A phenylalanine on an exposed strand sits at the heart of this site on the ATP synthase epsilon chain from Desulfurella, with a histidine on a loop nearby.

The target sequence: MEKINCTIVTPEKLIVSKEVDQVIAPGIVGEFGVLPNHVPFISILDVGVVKLFYDNLQDKYVVAGGYLEFDNNVANILCDEVFTKDNVTKEEANKALSELESKLNEEKPNTSEYENINKDLLKYKYILNVLFEGEK

The starting design, a 75-residue minibinder: MIKVFEVESKSGKEYTVYAEPNDDKDIAPDSKVKLYVEDEDGDVVAQLYINDDLDEVTEDYAYDLLEQTFPELLE

Predicted complex (target, then binder):
Amino acid sequence: MEKINCTIVTPEKLIVSKEVDQVIAPGIVGEFGVLPNHVPFISILDVGVVKLFYDNLQDKYVVAGGYLEFDNNVANILCDEVFTKDNVTKEEANKALSELESKLNEEKPNTSEYENINKDLLKYKYILNVLFEGEK
Amino acid sequence: MIKVFEVESKSGKEYTVYAEPNDDKDIAPDSKVKLYVEDEDGDVVAQLYINDDLDEVTEDYAYDLLEQTFPELLE
């Protein structure tokens, strides 16, 4: 059974390198899936969740700002930020979300500042809902 | 049910695009519609999950979504 060699990196470090059955990534218009022998491509990633499926298991990574390049069963995911349970806490994410919600209430819609705050809000919502779901 | 579109890349490659209600709840539980693309050999070469209603997925819309996500597919 063919596999994909998948890496996720930031400018500072390698986050993961793993042989997987499928990659799901957050595209601009929706989540997209990559299976072995998928056509070569490069796609821009939105803020969201990269999911790696292997051996009936899955790992999830919250990503912000990046792209995926695929060729010859190699997927390289290059992101400005990647979050795992190891590099962010639920308390930090809740605090950031609360501060961003307050800032958003002070801004006018349709400004670049408003949209930047919304992207950061979405990032922390993914962190809480995906990495810390079901934790009290 | 299932919408089926035949699309052609700019270089003349032919694909069949399927749009259906999303049953892949383990993979993309919040998306209403799954799009997938078969090449001429019947192999699935691309998948896209969107949160639009199936009724709103036209051939032109599916083409635009695929072009934005997988630009090399339609070249």

Every structure and outcome here is computed, not measured. The binder's fourth strand pairs with target E31 and G33, while binder L48, T69 and F70 gather around that phenylalanine, F32. Each variant is made from the running best and compared with it.

## Variant 1: Q47T+T69F

Q: Binder Q47 pairs backbones with target G33, while T69, on the helix, touches target F32 and makes a backbone hydrogen bond to S43. How would Q47T+T69F change engagement?

A: It greatly weakens predicted engagement, and the starting design stays. The binder can no longer be placed reliably. Phenylalanine may be too bulky beside target F32, though either mutation could be responsible.

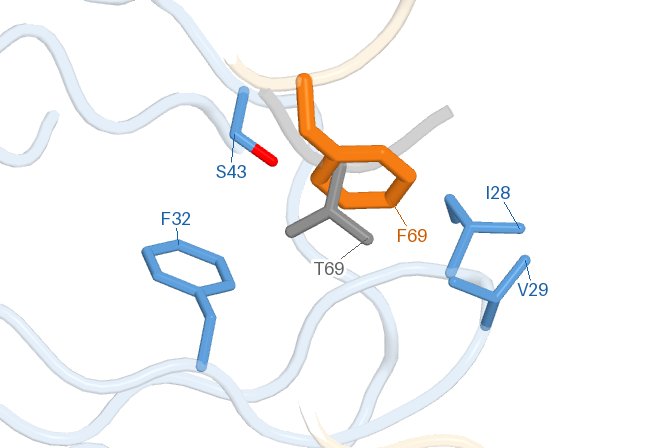
T69F near target V29, F32 and S43, with the old side chain gray, the new one orange and target residues blue. Throughout, dashed lines are the polar contacts of just the one model drawn; the description keeps to bonds found in a majority of the models.

## Variant 2: V45I+L73M

Q: Binder V45, on the fourth strand, makes a backbone hydrogen bond to target H38, and loop residue L73 touches target V39. Is V45I+L73M affinity-enhancing, affinity-reducing or affinity-neutral?

A: Affinity-enhancing in the prediction, so both mutations carry forward. I45 rests against H38 and M73 still touches V39. Binder Q47 gains a hydrogen bond to target Q22, while binder A46 eases off H38. One or both new side chains may cover this target loop better.

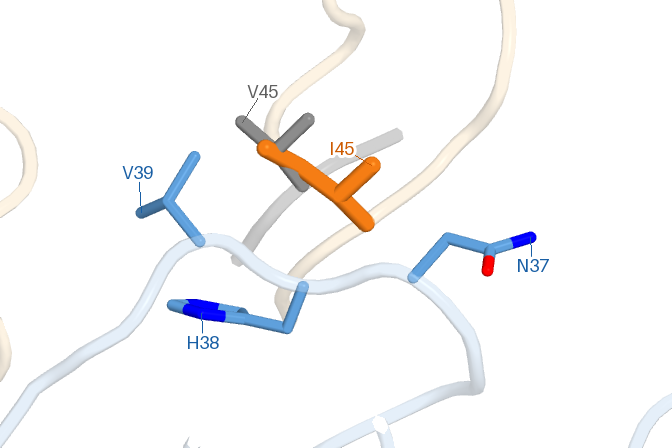
V45I beside target N37, H38 and V39.

## Variant 3: A46Y+P71K

Q: Binder strand residue A46 grazes target G33 and H38, and loop residue P71 grazes target I42. Does A46Y+P71K favour or disfavour binding?

A: It disfavours predicted binding and is dropped. Y46 reaches target F32, V34 and H38, while K71 finds no lasting partner. Binder V44, Q68 and T69 lose their packing against target L35, V29 and F32, respectively, suggesting that the ring displaces its neighbours.

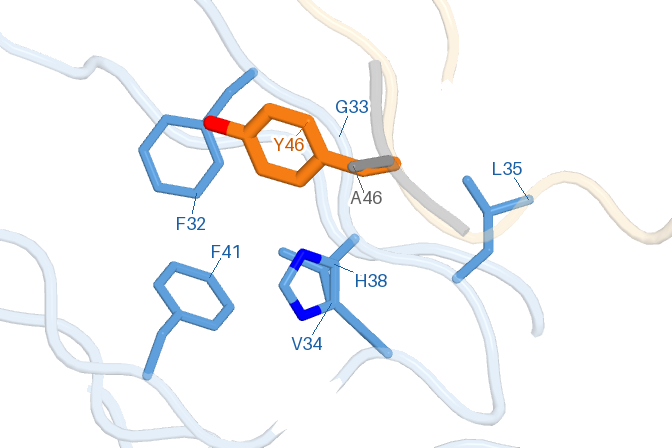
A46Y among target F32, V34 and H38.

## Variant 4: P71T

Q: Binder P71 only brushes target I42 from its loop. Does P71T affect binding?

A: It doesn't appear to in the prediction, so proline stays. T71 hydrogen-bonds to the I42 backbone and binder M73 reaches target H38, but binder E72 comes off target F41. The gains and the loss may cancel.

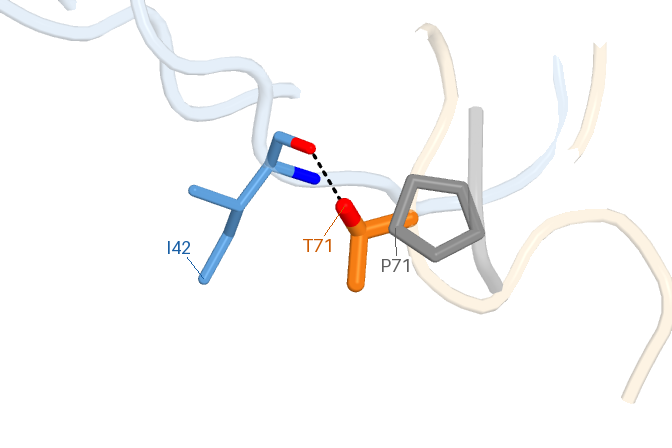
P71T beside target I42.

## Variant 5: V44G+T69H

Q: Binder loop residue V44 leans on target L35, and T69 meets target F32 and S43. Would you expect V44G+T69H to help?

A: No, it is predicted to hinder engagement, and neither mutation stays. G44 only skims target L35 and P36. H69 moves onto target V29 and G30, while binder L48 loses both and L65 loses V29. Histidine may be crowding the leucines out, although the glycine could also contribute.

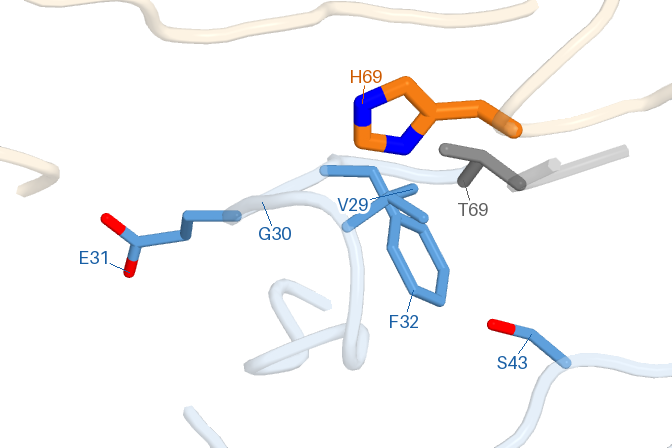
T69H near target V29, G30, F32 and S43.

## Variant 6: Y15L+E72F

Q: Binder Y15, on the second strand, grazes target V39, and loop residue E72 lies against target F41. Does Y15L+E72F bind more tightly or more loosely than the running best?

A: Neither; it is predicted to bind about as well and is set aside. Neither new residue holds a steady contact, and binder I45 slips off target H38. The lost contacts seem dispensable here.

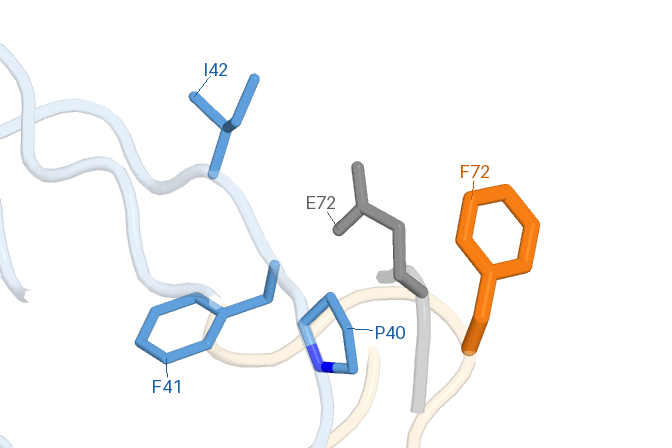
E72F near target P40, F41 and I42.

## Variant 7: T69K

Q: Binder T69 sits against target F32 and bonds to S43. How would T69K alone change engagement?

A: It greatly weakens predicted engagement, leaving no dependable binding arrangement, so threonine stays. Together with the phenylalanine and histidine variants, this suggests that the helix has little room here for a larger side chain.

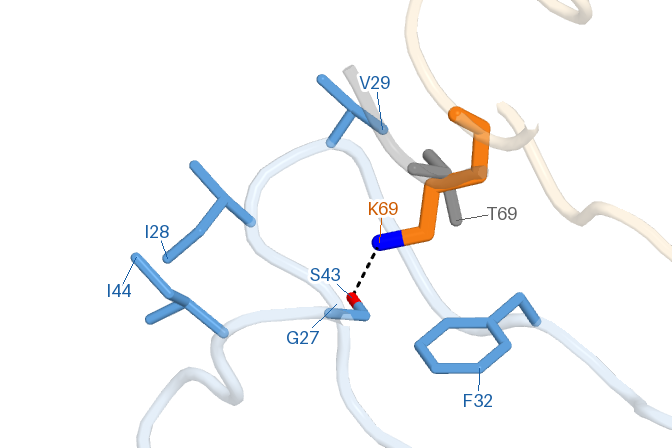
T69K near target I28, V29, F32 and S43.

## Variant 8: Y49F

Q: Binder Y49, on the fourth strand, pairs backbones with target E31 and lies against it. Does Y49F enhance affinity, reduce it or leave it alone?

A: It enhances predicted affinity and joins the running best. F49 keeps both E31 interactions. Binder M73 gains target H38, while binder V44 loses target L35. The hydroxyl looks unnecessary, but the contacts don't clearly explain why removing it helps.

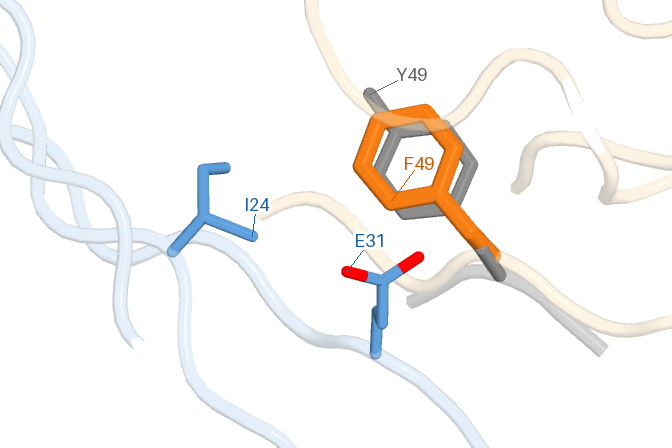
Y49F beside target I24 and E31.

## Variant 9: A46S

Q: Binder A46 makes only glancing contact with target G33, L35 and H38. Does A46S favour or disfavour binding?

A: It favours predicted binding and carries forward. S46 hydrogen-bonds to H38, and binder V44 returns to L35. Serine probably gives the histidine a polar partner without the crowding suspected for tyrosine.

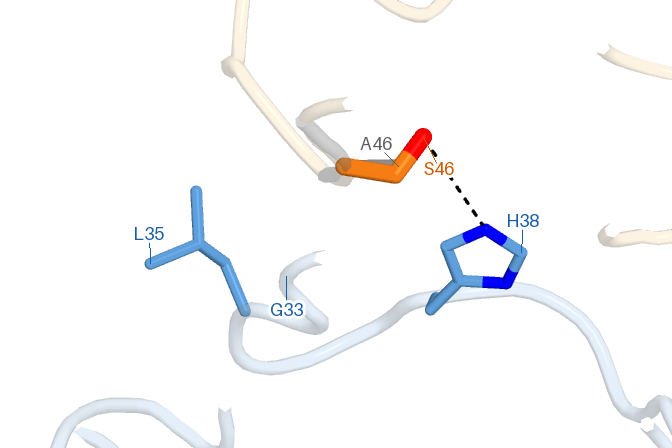
A46S among target G33, L35 and H38.

## Variant 10: F49N

Q: Binder F49 lies along target E31, their backbones hydrogen-bonded. Does F49N affect binding?

A: It seems to: predicted binding weakens sharply, so F49 stays. N49 keeps the backbone pairing and trades packing for another hydrogen bond to E31. However, binder L48 leaves target G30, and binder T69 and E72 lose their bonds to target S43 and I42. Asparagine's new bond may pull the strand out of position.

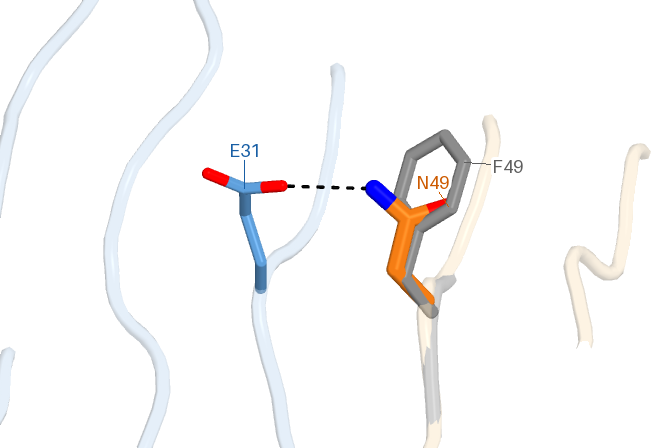
F49N beside target E31.

## Variant 11: A28V+F49Y+V57I

Q: In the binder's loops, A28 skims target E31 and K51, and V57 has no regular target partner. Binder F49 pairs with E31. Should A28V+F49Y+V57I help?

A: No, predicted engagement seems unaffected, and none is kept. V28 now presses on E31, Y49 preserves the pairing and I57 remains uninvolved. The added contact might offset the return to tyrosine.

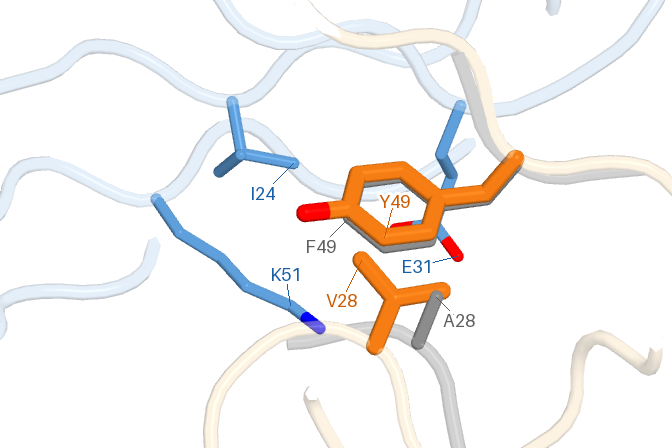
F49Y and A28V near target I24, E31 and K51.

## Variant 12: V7I

Q: Binder V7, on the first strand, makes no lasting target contact. Does V7I bind more tightly or more loosely?

A: Neither; modelled binding is about the same, and valine stays. I7 also has no target partner, so the extra carbon probably lies too far away to matter.

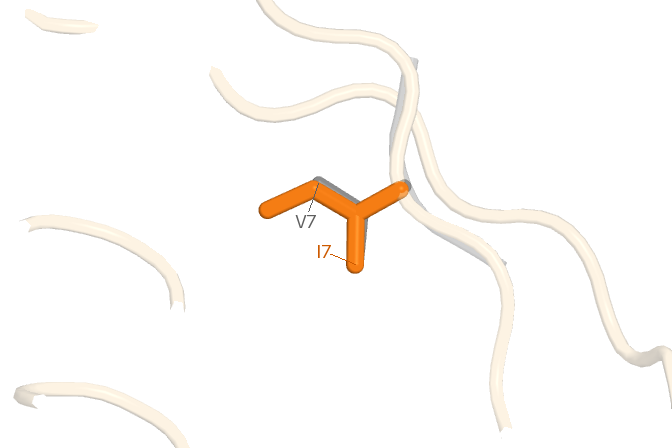
V7I, with no target residue close enough to draw.

## Variant 13: E72G

Q: Binder E72 touches target F41 and hydrogen-bonds to the I42 backbone. How would E72G change engagement?

A: It leaves predicted engagement about the same and is not kept. Glycine gives up both contacts. Binder Q47 replaces V44 against target L35, and binder M73 leaves target H38. The glutamate's interactions appear to be optional.

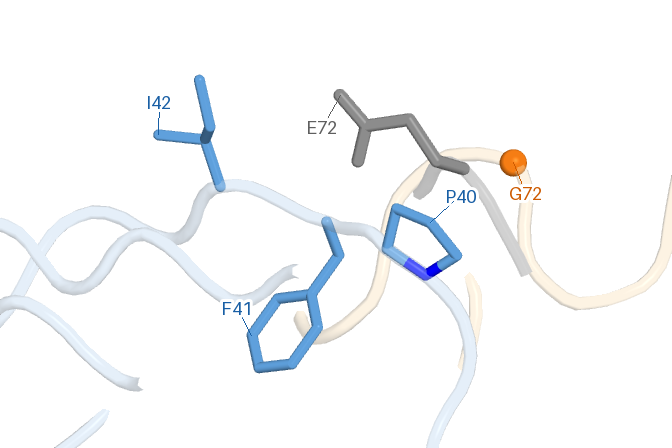
E72G near target P40, F41 and I42.

## Variant 14: F49G

Q: Binder F49 meets target E31 through both packing and backbone pairing. Is F49G affinity-enhancing, affinity-reducing or affinity-neutral?

A: Affinity-neutral, as computed, so F49 stays. The pairing survives and binder A28 gains a backbone hydrogen bond to E31, while binder I27 loses target K51 and F53. Losing the ring is therefore unlikely to explain the asparagine result by itself.

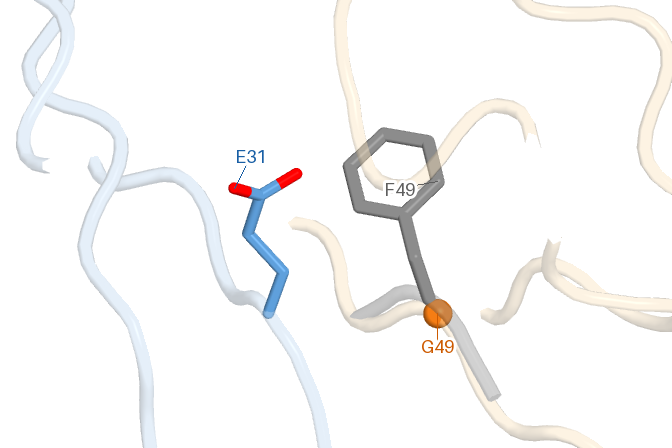
F49G beside target E31.

## Variant 15: E72I

Q: From its loop, binder E72 contacts target F41 and the I42 backbone. Does E72I favour or disfavour binding?

A: It disfavours predicted binding and is dropped. I72 only brushes target P40 and F41. Since glycine sheds the glutamate's contacts harmlessly, the cost may come from fitting a branched side chain into this loop.

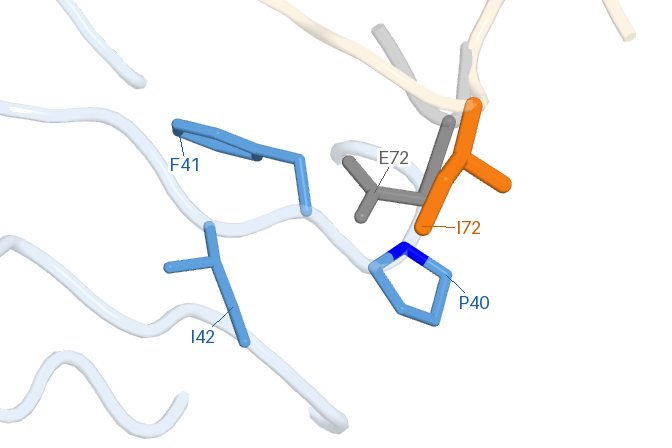
E72I near target P40, F41 and I42.

## Variant 16: L48E+F70I

Q: Binder strand residue L48 covers target V29, G30 and F32, and loop residue F70 nestles among target F32, H38 and F41. Does L48E+F70I affect binding?

A: It seems to: predicted binding weakens greatly, and both are discarded. E48 retains only F32, and I70 touches target V39 instead. New contacts form elsewhere, but binder T69 loses its bond to target S43, and binder E72 loses target F41 and I42. Burying a charge and removing a ring from an aromatic cluster are both plausible causes.

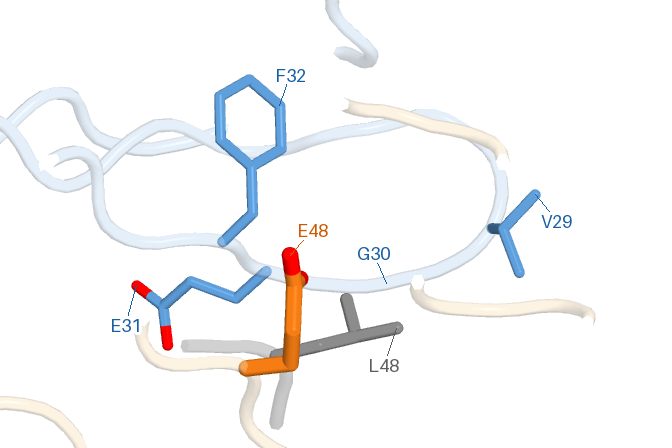
L48E near target V29, G30, E31 and F32.

## Variant 17: E8K+V44E+F49Y

Q: Binder E8, on the first strand, has no stable target contact, V44 touches target L35, and binder F49 pairs with target E31. Would you expect E8K+V44E+F49Y to help?

A: Yes, it is predicted to help, and all three carry forward. K8 stays off the target, E44 and Y49 keep their predecessors' contacts, and binder Q47 settles against target G33. These small shifts don't explain the gain well, and no single mutation can take the credit.

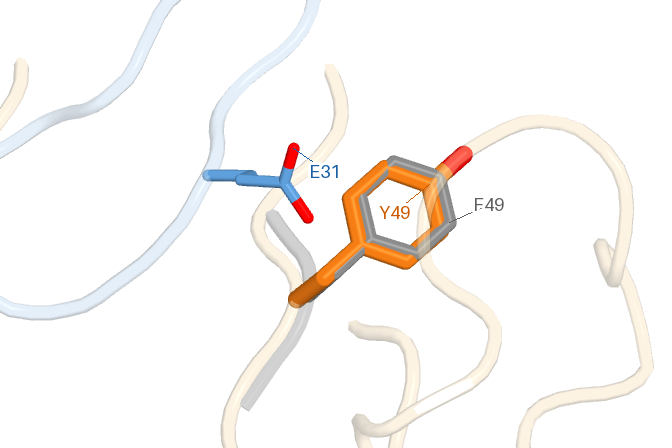
F49Y beside target E31.

## Variant 18: I27V

Q: Binder loop residue I27 touches target I24 and F53 and makes a backbone hydrogen bond to K51. Does I27V bind more tightly or more loosely?

A: Neither; it is expected to bind about as well, so isoleucine stays. V27 keeps the same contacts, suggesting that a slightly smaller hydrophobic side chain suffices.

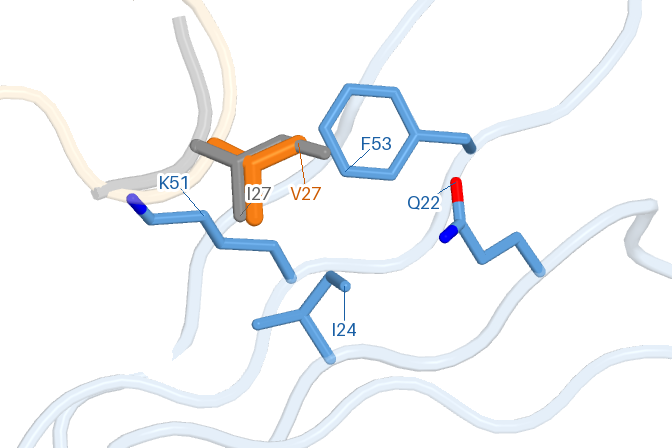
I27V near target Q22, I24, K51 and F53.

## What this target wants

The overall best is variant 17, which differs from the start by E8K+V44E+V45I+A46S+L73M, with position 49 back at tyrosine. It is predicted to be far better than the starting design, and its interface is modelled with confidence.

Its sequence: MIKVFEVKSKSGKEYTVYAEPNDDKDIAPDSKVKLYVEDEDGDEISQLYINDDLDEVTEDYAYDLLEQTFPEMLE

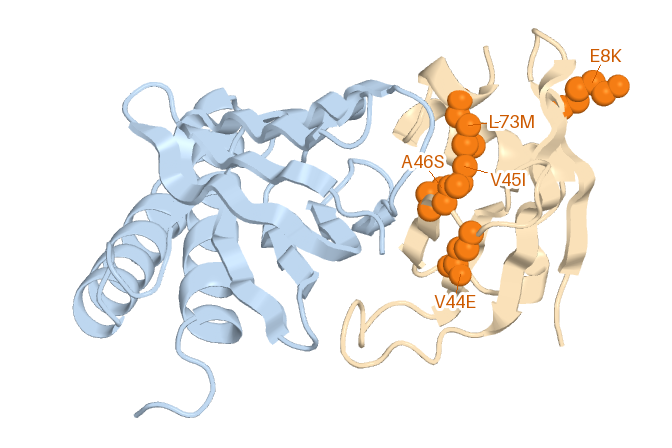
The final complex, with the target pale blue, the binder pale orange and side chains that differ from the start as orange spheres.

The predictions favour a binder strand whose positions 45, 47 and 49 pair backbones with target L35, G33 and E31. Around target F32, they favour a hydrophobic leucine at binder 48, a compact threonine at 69 and an aromatic ring at 70, with binder L65 and Q68 covering target V29.

Target H38 suits a small hydrogen-bonding partner, serine at binder 46, flanked by hydrophobic I45 and M73, which arrived together. Isoleucine or valine at binder 27 covers target I24 and F53. Binder 49 accepts phenylalanine, tyrosine or even glycine, and 72 can do without its side chain.

The predictions argue against larger residues at binder 69, asparagine at 49 and isoleucine at 72. On the less certain evidence of combined mutations, they also discourage bulk at 46, a charge at 48 and losing the ring at 70.